# Substitutions in a minibinder against an HNH endonuclease

The binder covers a surface of the HNH endonuclease made of β-strand residues, neighbouring loops and a helical patch. Aromatic and aliphatic side chains form much of this surface, with charged groups among them. The binder is a helical minibinder of 74 residues that meets it through helices 1 and 3. All structures here are predicted, and every binding outcome is inferred from them rather than measured.

Target sequence: MTALTFFDTISCIEIKEIQMEKYNVKLMNNEKGYLNSFKNELGEKFLFLGFKEERNNFKSEFTKEEIKAIDERYLEFIEEI

Starting binder sequence: GNNEKEEKDVIKAMKEMKKILIKVVIEKEPSDKDVKKLRKIIKKFKHYSKKARDFVKENAKLLMELIEEAKAKQ

Predicted structure:
């Protein structure tokens, strides 16, 4: 690995870490007011209100790209983990 | 079997509640019509398994609370 290749690899890792940053989406001021999603065995995705922490097979932590794919306006409700 | 019908009905209810969630949170259109729809959804699951009933009921009640909060901000 040359010095240039090493530098490019580190820059790529830093970009991926930023893109992988996760957030909660808080829609109500209570413990079950967070956006959750569930993907069933057929690959269908469903949105619902649930806990801040991921429980069972419910997804409650999202990257900004995942939130934008749902609806960009949900970015108004993100919380850093 | 009965489990397949129950799962199909839960999925349908979740899809309906997703539309209401988007309407209230994103479109900022809280509606008493949707509160009435959520009550009908809860009633539909009254005799289903505890797991299905509780999941649907809990989310429907949270959405009704969200609708009331959104109305109060208007």
């Amino acid at each position: 690995m040359t010095a240039l290749t090493f530098f490019d690899t580190i820059s790529c890792i830093e970009i991926k870490e930023i893109q992988m940053e996760k957030y909660n989406v808080k829609l109500m001021n209570n413990e079950k007011g967070y956006l959750n999603s569930f993907k069933n065995e057929l690959g269908e995705k469903f949105l619902f209100l649930g806990f801040k922490e991921e429980r069972n097979n419910f997804k409650s932590e999202f990257t900004k790209e995942e939130i934008k794919a749902i609806d960009e306006r949900y970015l108004e409700f993100i919380e850093e983990i | 079997g009965n489990n397949e019908k129950e799962e199909k009905d839960v999925i349908k209810a979740m899809k309906e509640m997703k539309k209401i969630l988007i309407k209230v949170v994103i479109e900022k259109e809280p509606s008493d019509k949707d509160v009435k729809k959520l009550r009908k959804i809860i009633k539909k699951f009254k005799h289903y398994s505890k797991k299905a009933r509780d999941f649907v009921k809990e989310n429907a009640k949270l959405l009704m609370e969200l609708i009331e909060e959104a109305k109060a901000k208007q």

Each candidate is made from, and compared with, the incumbent, meaning the best design so far.

## V25A

V25A ranks worse than the starting design. In helix 1, Val25 rests against target Leu27, Tyr74 and Phe77. Alanine probably fills too little of this hydrophobic patch, although the candidate yields no reliable complex to confirm it.

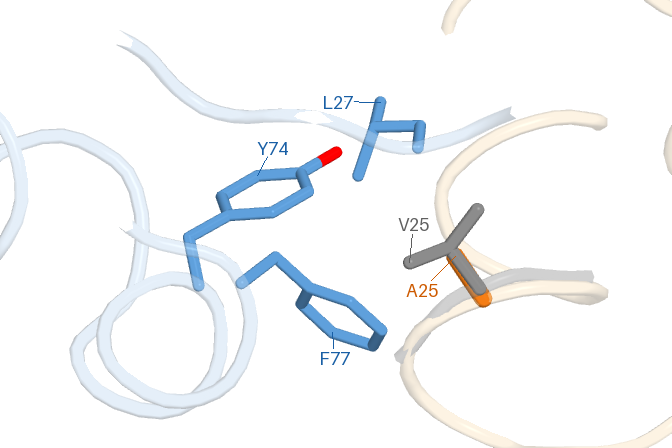
V25A laid onto the incumbent's pose, with the old side chain gray, the new one orange and target Leu27, Tyr74 and Phe77 blue. These views use one predicted model apiece and draw its polar contacts as dashes; the discussion ignores those that don't recur across predictions.

## L62V and E69M

Predicted affinity falls with L62V and E69M, both in helix 3. Leu62 lies against target Met28, Lys32 and Leu49, whereas Glu69 only grazes Met28. The shorter valine may lose that packing, but the candidate's placement is uncertain and the two effects cannot be separated.

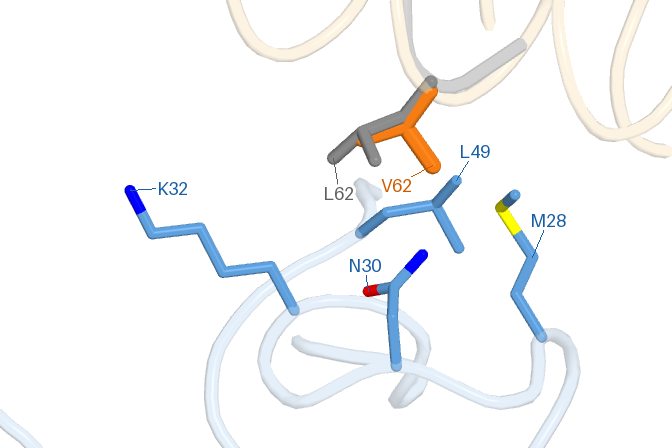
L62V on the incumbent's pose, with target Met28, Asn30, Lys32 and Leu49.

## E65Q and E69K

Together, E65Q and E69K are predicted to be damaging. In helix 3, Glu65 contacts target Met28 and Glu69 scarcely reaches it. The pair makes this stretch more positive, but without a dependable pose the contacts do not explain the loss.

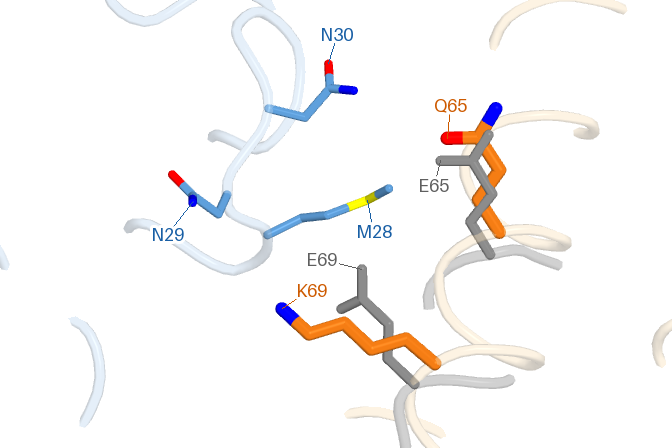
E65Q and E69K with target Met28, Asn29 and Asn30.

## V25Q

The V25Q candidate is predicted to bind more weakly. It offers a polar amide where valine meets target Leu27, Tyr74 and Phe77, and no clear binding mode emerges. Taken with V25A, this suggests that the position needs both bulk and nonpolar character.

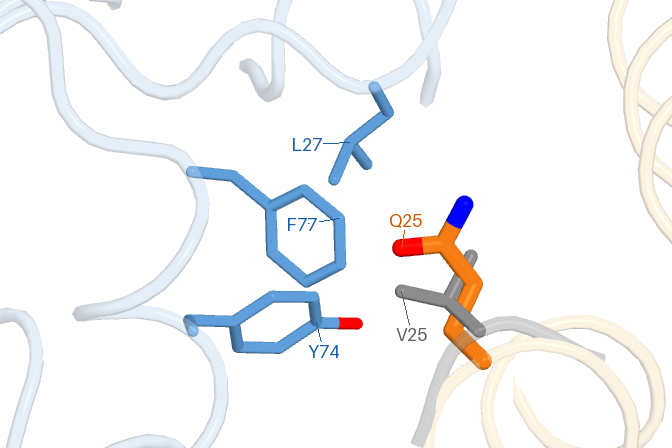
V25Q on the incumbent's pose, with target Leu27, Tyr74 and Phe77.

## N2P

N2P ranks worse. Asn2, at the start of helix 1, has no persistent contact with the target, so contacts do not account for the result or for the candidate's uncertain placement. Proline might alter how the helix begins.

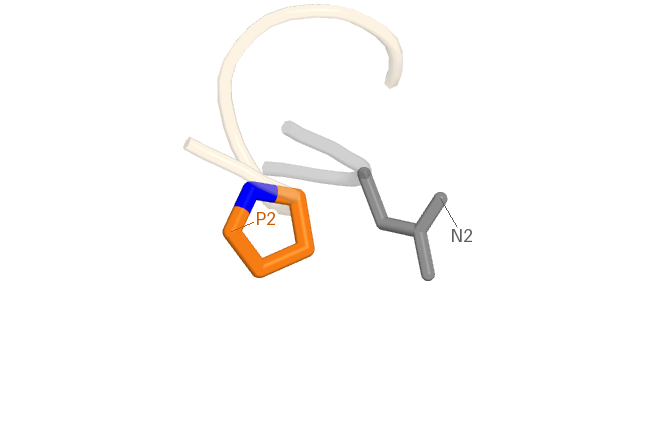
N2P on the incumbent's pose, with no target residue near enough to draw.

## K61N

K61N is predicted to be tolerated, ranking about level with the starting design, which remains the incumbent. Neither side chain at this helix 3 position steadily touches the target. Elsewhere, binder Leu21 gains packing against target Leu49, and binder Ile26 loses its backbone hydrogen bond to target Arg73.

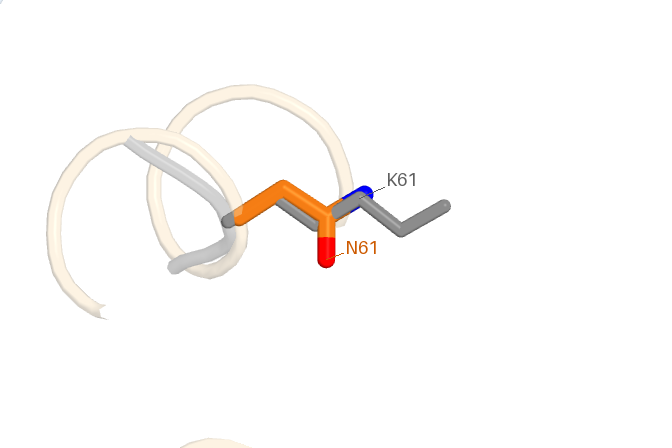
K61N, with no target residue near enough to draw.

## K15G and L66F

With K15G and L66F, predicted affinity falls. Lys15 in helix 1 forms a salt bridge with target Glu44 and leans on Phe46, while Leu66 in helix 3 contacts target Met28. Glycine removes the charge and may loosen the helix, and phenylalanine may crowd its site. Either could be responsible, and the complex cannot be modelled with confidence.

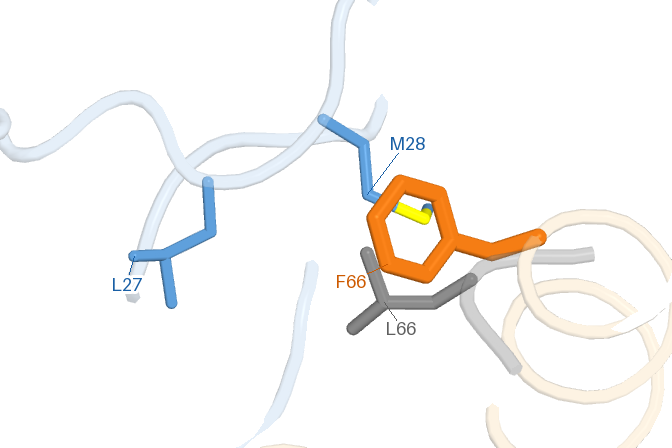
L66F with target Leu27 and Met28.

## L62F

L62F is predicted to be damaging. The candidate has no well-defined pose, but a rigid aromatic ring plausibly fits poorly in the space that leucine occupies among target Met28, Lys32 and Leu49.

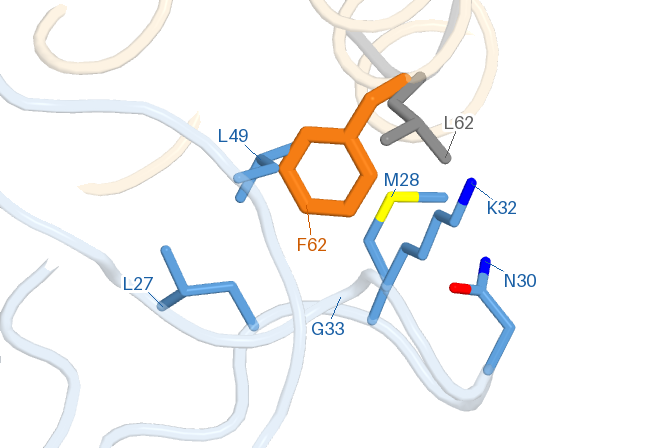
L62F on the incumbent's pose, with target residues including Met28, Lys32 and Leu49.

## I22V

The candidate carrying I22V ranks worse. Ile22 in helix 1 only brushes target Tyr74, which hardly explains why removing one carbon leaves the complex uncertain. The larger side chain may support the binder's own packing.

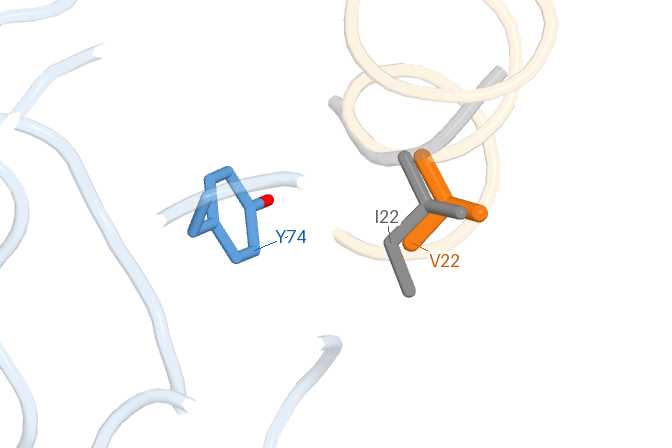
I22V on the incumbent's pose, with target Tyr74.

## M14I

M14I lowers predicted affinity. Met14 in helix 1 sits against target Phe46 on the strand surface, and the isoleucine candidate cannot be placed reliably. Flexible methionine may adapt to the ring better than a β-branched residue, which forks close to the backbone.

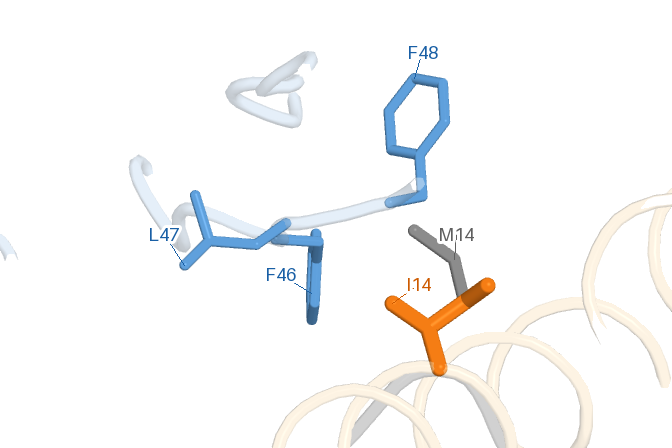
M14I on the incumbent's pose, with target Phe46, Leu47 and Phe48.

## L66V

With L66V, the binder is predicted to bind more weakly. Leu66 reaches from helix 3 to target Met28, and valine may be too short to do so, though no trustworthy pose is available to show this.

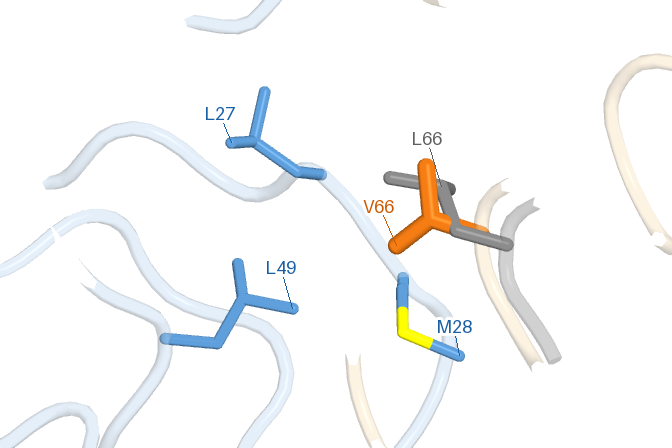
L66V on the incumbent's pose, with target Leu27, Met28 and Leu49.

## I26L

I26L ranks far better and becomes the incumbent. Like isoleucine, leucine at this helix 1 position lies against target Asp71, Arg73 and Tyr74, but the backbone hydrogen bond to Arg73 disappears. Binder Leu21 gains contact with target Leu49, while binder Val25 leaves target Tyr74. Binder Asn59 loses its packing against target Phe48 and its hydrogen bond to the Leu49 backbone.

Moving the branch point away from the backbone may let the helix seat more comfortably. The contacts alone do not explain so large a gain, particularly as the Leu21 contact also appears with the neutral K61N.

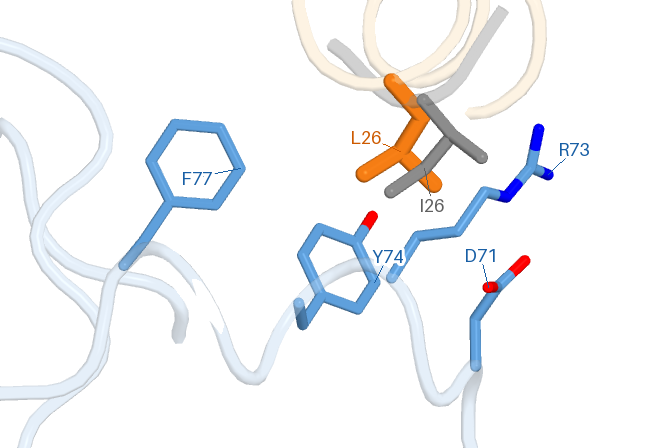
I26L with target Asp71, Arg73, Tyr74 and Phe77.

## E7Q and I11A

Predicted affinity rises with E7Q and I11A, and both helix 1 substitutions are carried forward. Glu7 has no steady partner, whereas Gln7 hydrogen-bonds to target Glu41. Ala11 keeps isoleucine's contact with target Phe46 and adds Glu44. Binder Glu4 and Lys8 now touch target Leu42, and binder Phe55 reaches target Phe46, while a salt bridge from binder Lys28 to target Glu76 is lost.

A neutral amide and a smaller side chain may let the helix approach this acidic stretch, but neither can be credited alone.

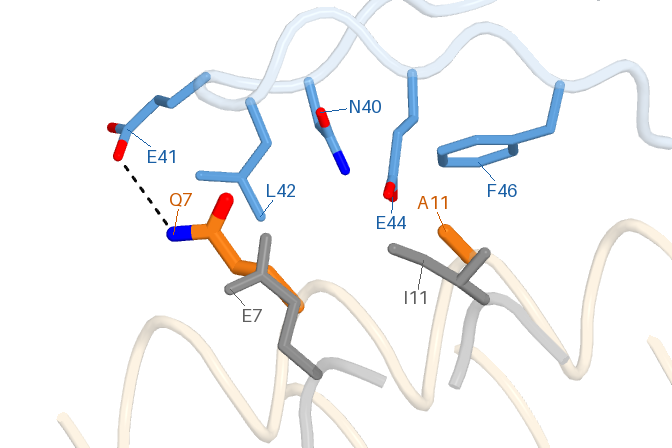
E7Q and I11A with target Asn40, Glu41, Leu42, Glu44 and Phe46.

## L62I

L62I is predicted to be severely damaging. In this incumbent, Leu62 contacts target Lys32 and Leu49, and its isomer gives no convincing complex. Since phenylalanine also ranks worse, as does valine alongside E69M, the site appears to select leucine's shape as well as its hydrophobicity.

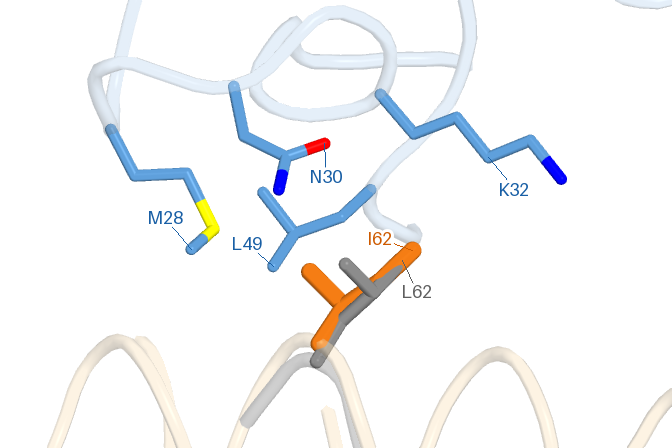
L62I on the incumbent's pose, with target Met28, Asn30, Lys32 and Leu49.

## F55Y

Predicted affinity falls sharply with F55Y. Phe55 in helix 3 joins an aromatic cluster of target Phe46, Phe48 and Phe58. Tyrosine's hydroxyl may clash there or be buried without a partner, although the candidate's pose is too uncertain to tell.

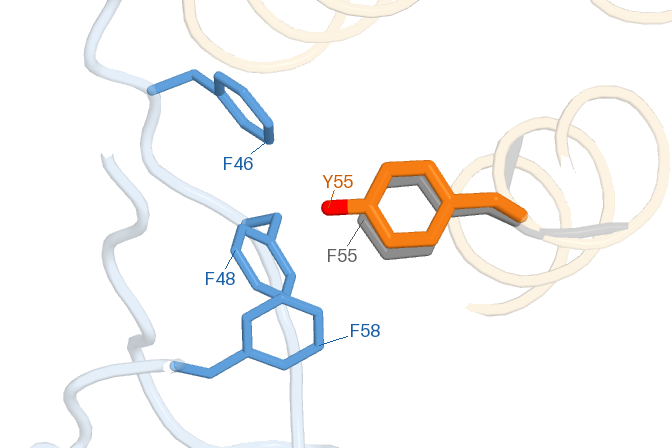
F55Y on the incumbent's pose, with target Phe46, Phe48 and Phe58.

## K18H

The K18H candidate is predicted to bind far more tightly and takes over as incumbent. In helix 1, His18 retains lysine's packing against target Leu47 and adds a hydrogen bond to Tyr74. The compact imidazole probably suits a site that offers both a nonpolar side chain and a hydroxyl.

Elsewhere, binder Leu26 reaches target Phe77, binder Glu27 forms a salt bridge with target Arg73, and binder Asn59 regains its hydrogen bond to the target Leu49 backbone. Binder Val25 loses contact with target Leu27.

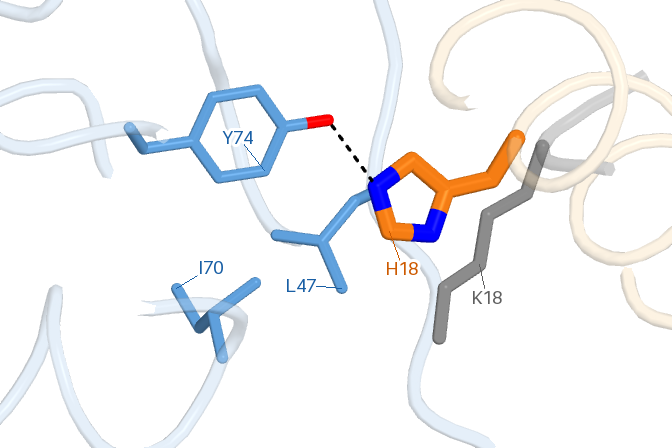
K18H with target Leu47, Ile70 and Tyr74.

## E27A

E27A leaves predicted affinity about unchanged and is not adopted. Glutamate's salt bridge from helix 1 to target Arg73 gives way to a glancing contact, and binder Glu65 parts from target Met28. The bridge seems to contribute little, as is common when water competes for charged groups.

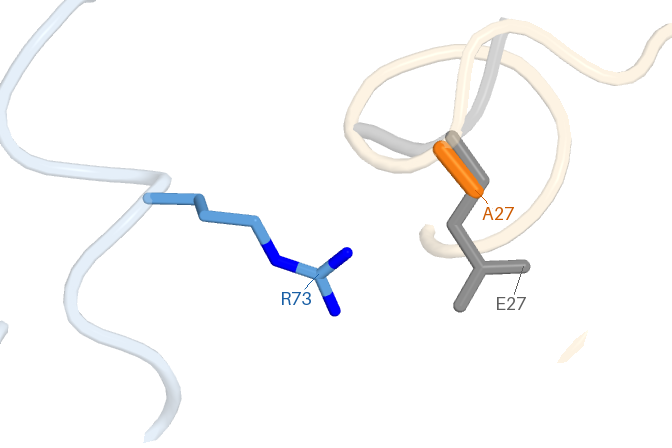
E27A with target Arg73.

## Q7E and A11I

Q7E and A11I, which restore the starting residues, rank about the same as the incumbent, and it stays in place. Gln7 hydrogen-bonds to target Glu41 and touches Leu42, whereas Glu7 bonds to target Asn40. Ile11 keeps alanine's contacts with target Glu44 and Phe46, while binder Glu4 and Lys8 lose target Leu42. The earlier advantage of Gln7 and Ala11 thus appears to depend on context, and is not evident with His18 present.

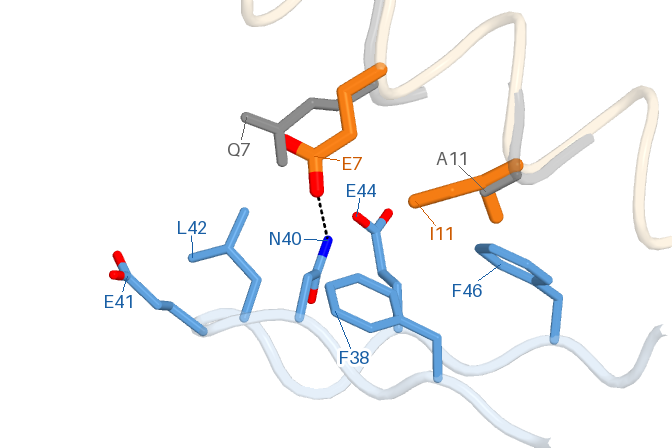
Q7E and A11I with target Phe38, Asn40, Glu41, Leu42, Glu44 and Phe46.

## The design with E7Q, I11A, K18H and I26L

The best design overall carries these four substitutions and ranks far better than the start. Its interface is predicted with confidence.

Final binder sequence: GNNEKEQKDVAKAMKEMHKILIKVVLEKEPSDKDVKKLRKIIKKFKHYSKKARDFVKENAKLLMELIEEAKAKQ

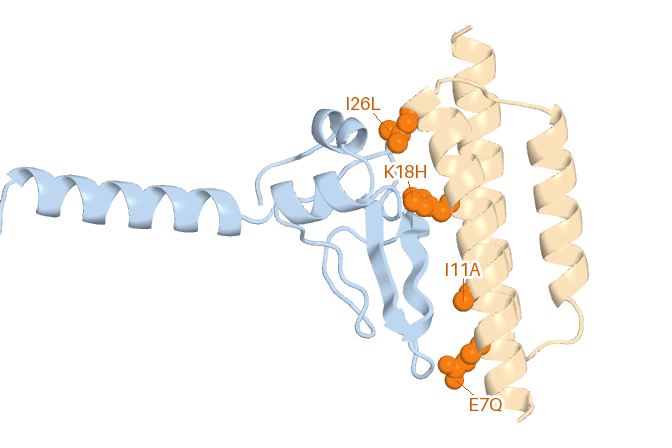
The final complex, with the target pale blue, the binder pale orange and the side chains that differ from the start as orange spheres.

## What the predictions favor

At the target's helical patch, the predictions favor leucine at binder position 26, against target Asp71, Arg73, Tyr74 and Phe77, with nonpolar valine beside it at 25. At binder position 18 they favor histidine, which combines packing against target Leu47 with a hydrogen bond to Tyr74.

Over the strands and adjoining loops, they favor methionine at binder position 14 and phenylalanine at 55 for target Phe46 and Phe48. Leucine is preferred at binder position 62, among target Met28, Lys32 and Leu49, and at 66, against Met28. Binder positions 27 and 61 tolerate the substitutions tried, and positions 7 and 11 accept either tested pair once His18 is present.

The predictions argue against a smaller or polar residue at binder position 25, β-branching at 14, 62 or 66, an aromatic ring at 62 and a hydroxyl at 55. They also disfavor valine at 22 and proline at 2, although these positions make little or no contact with the target.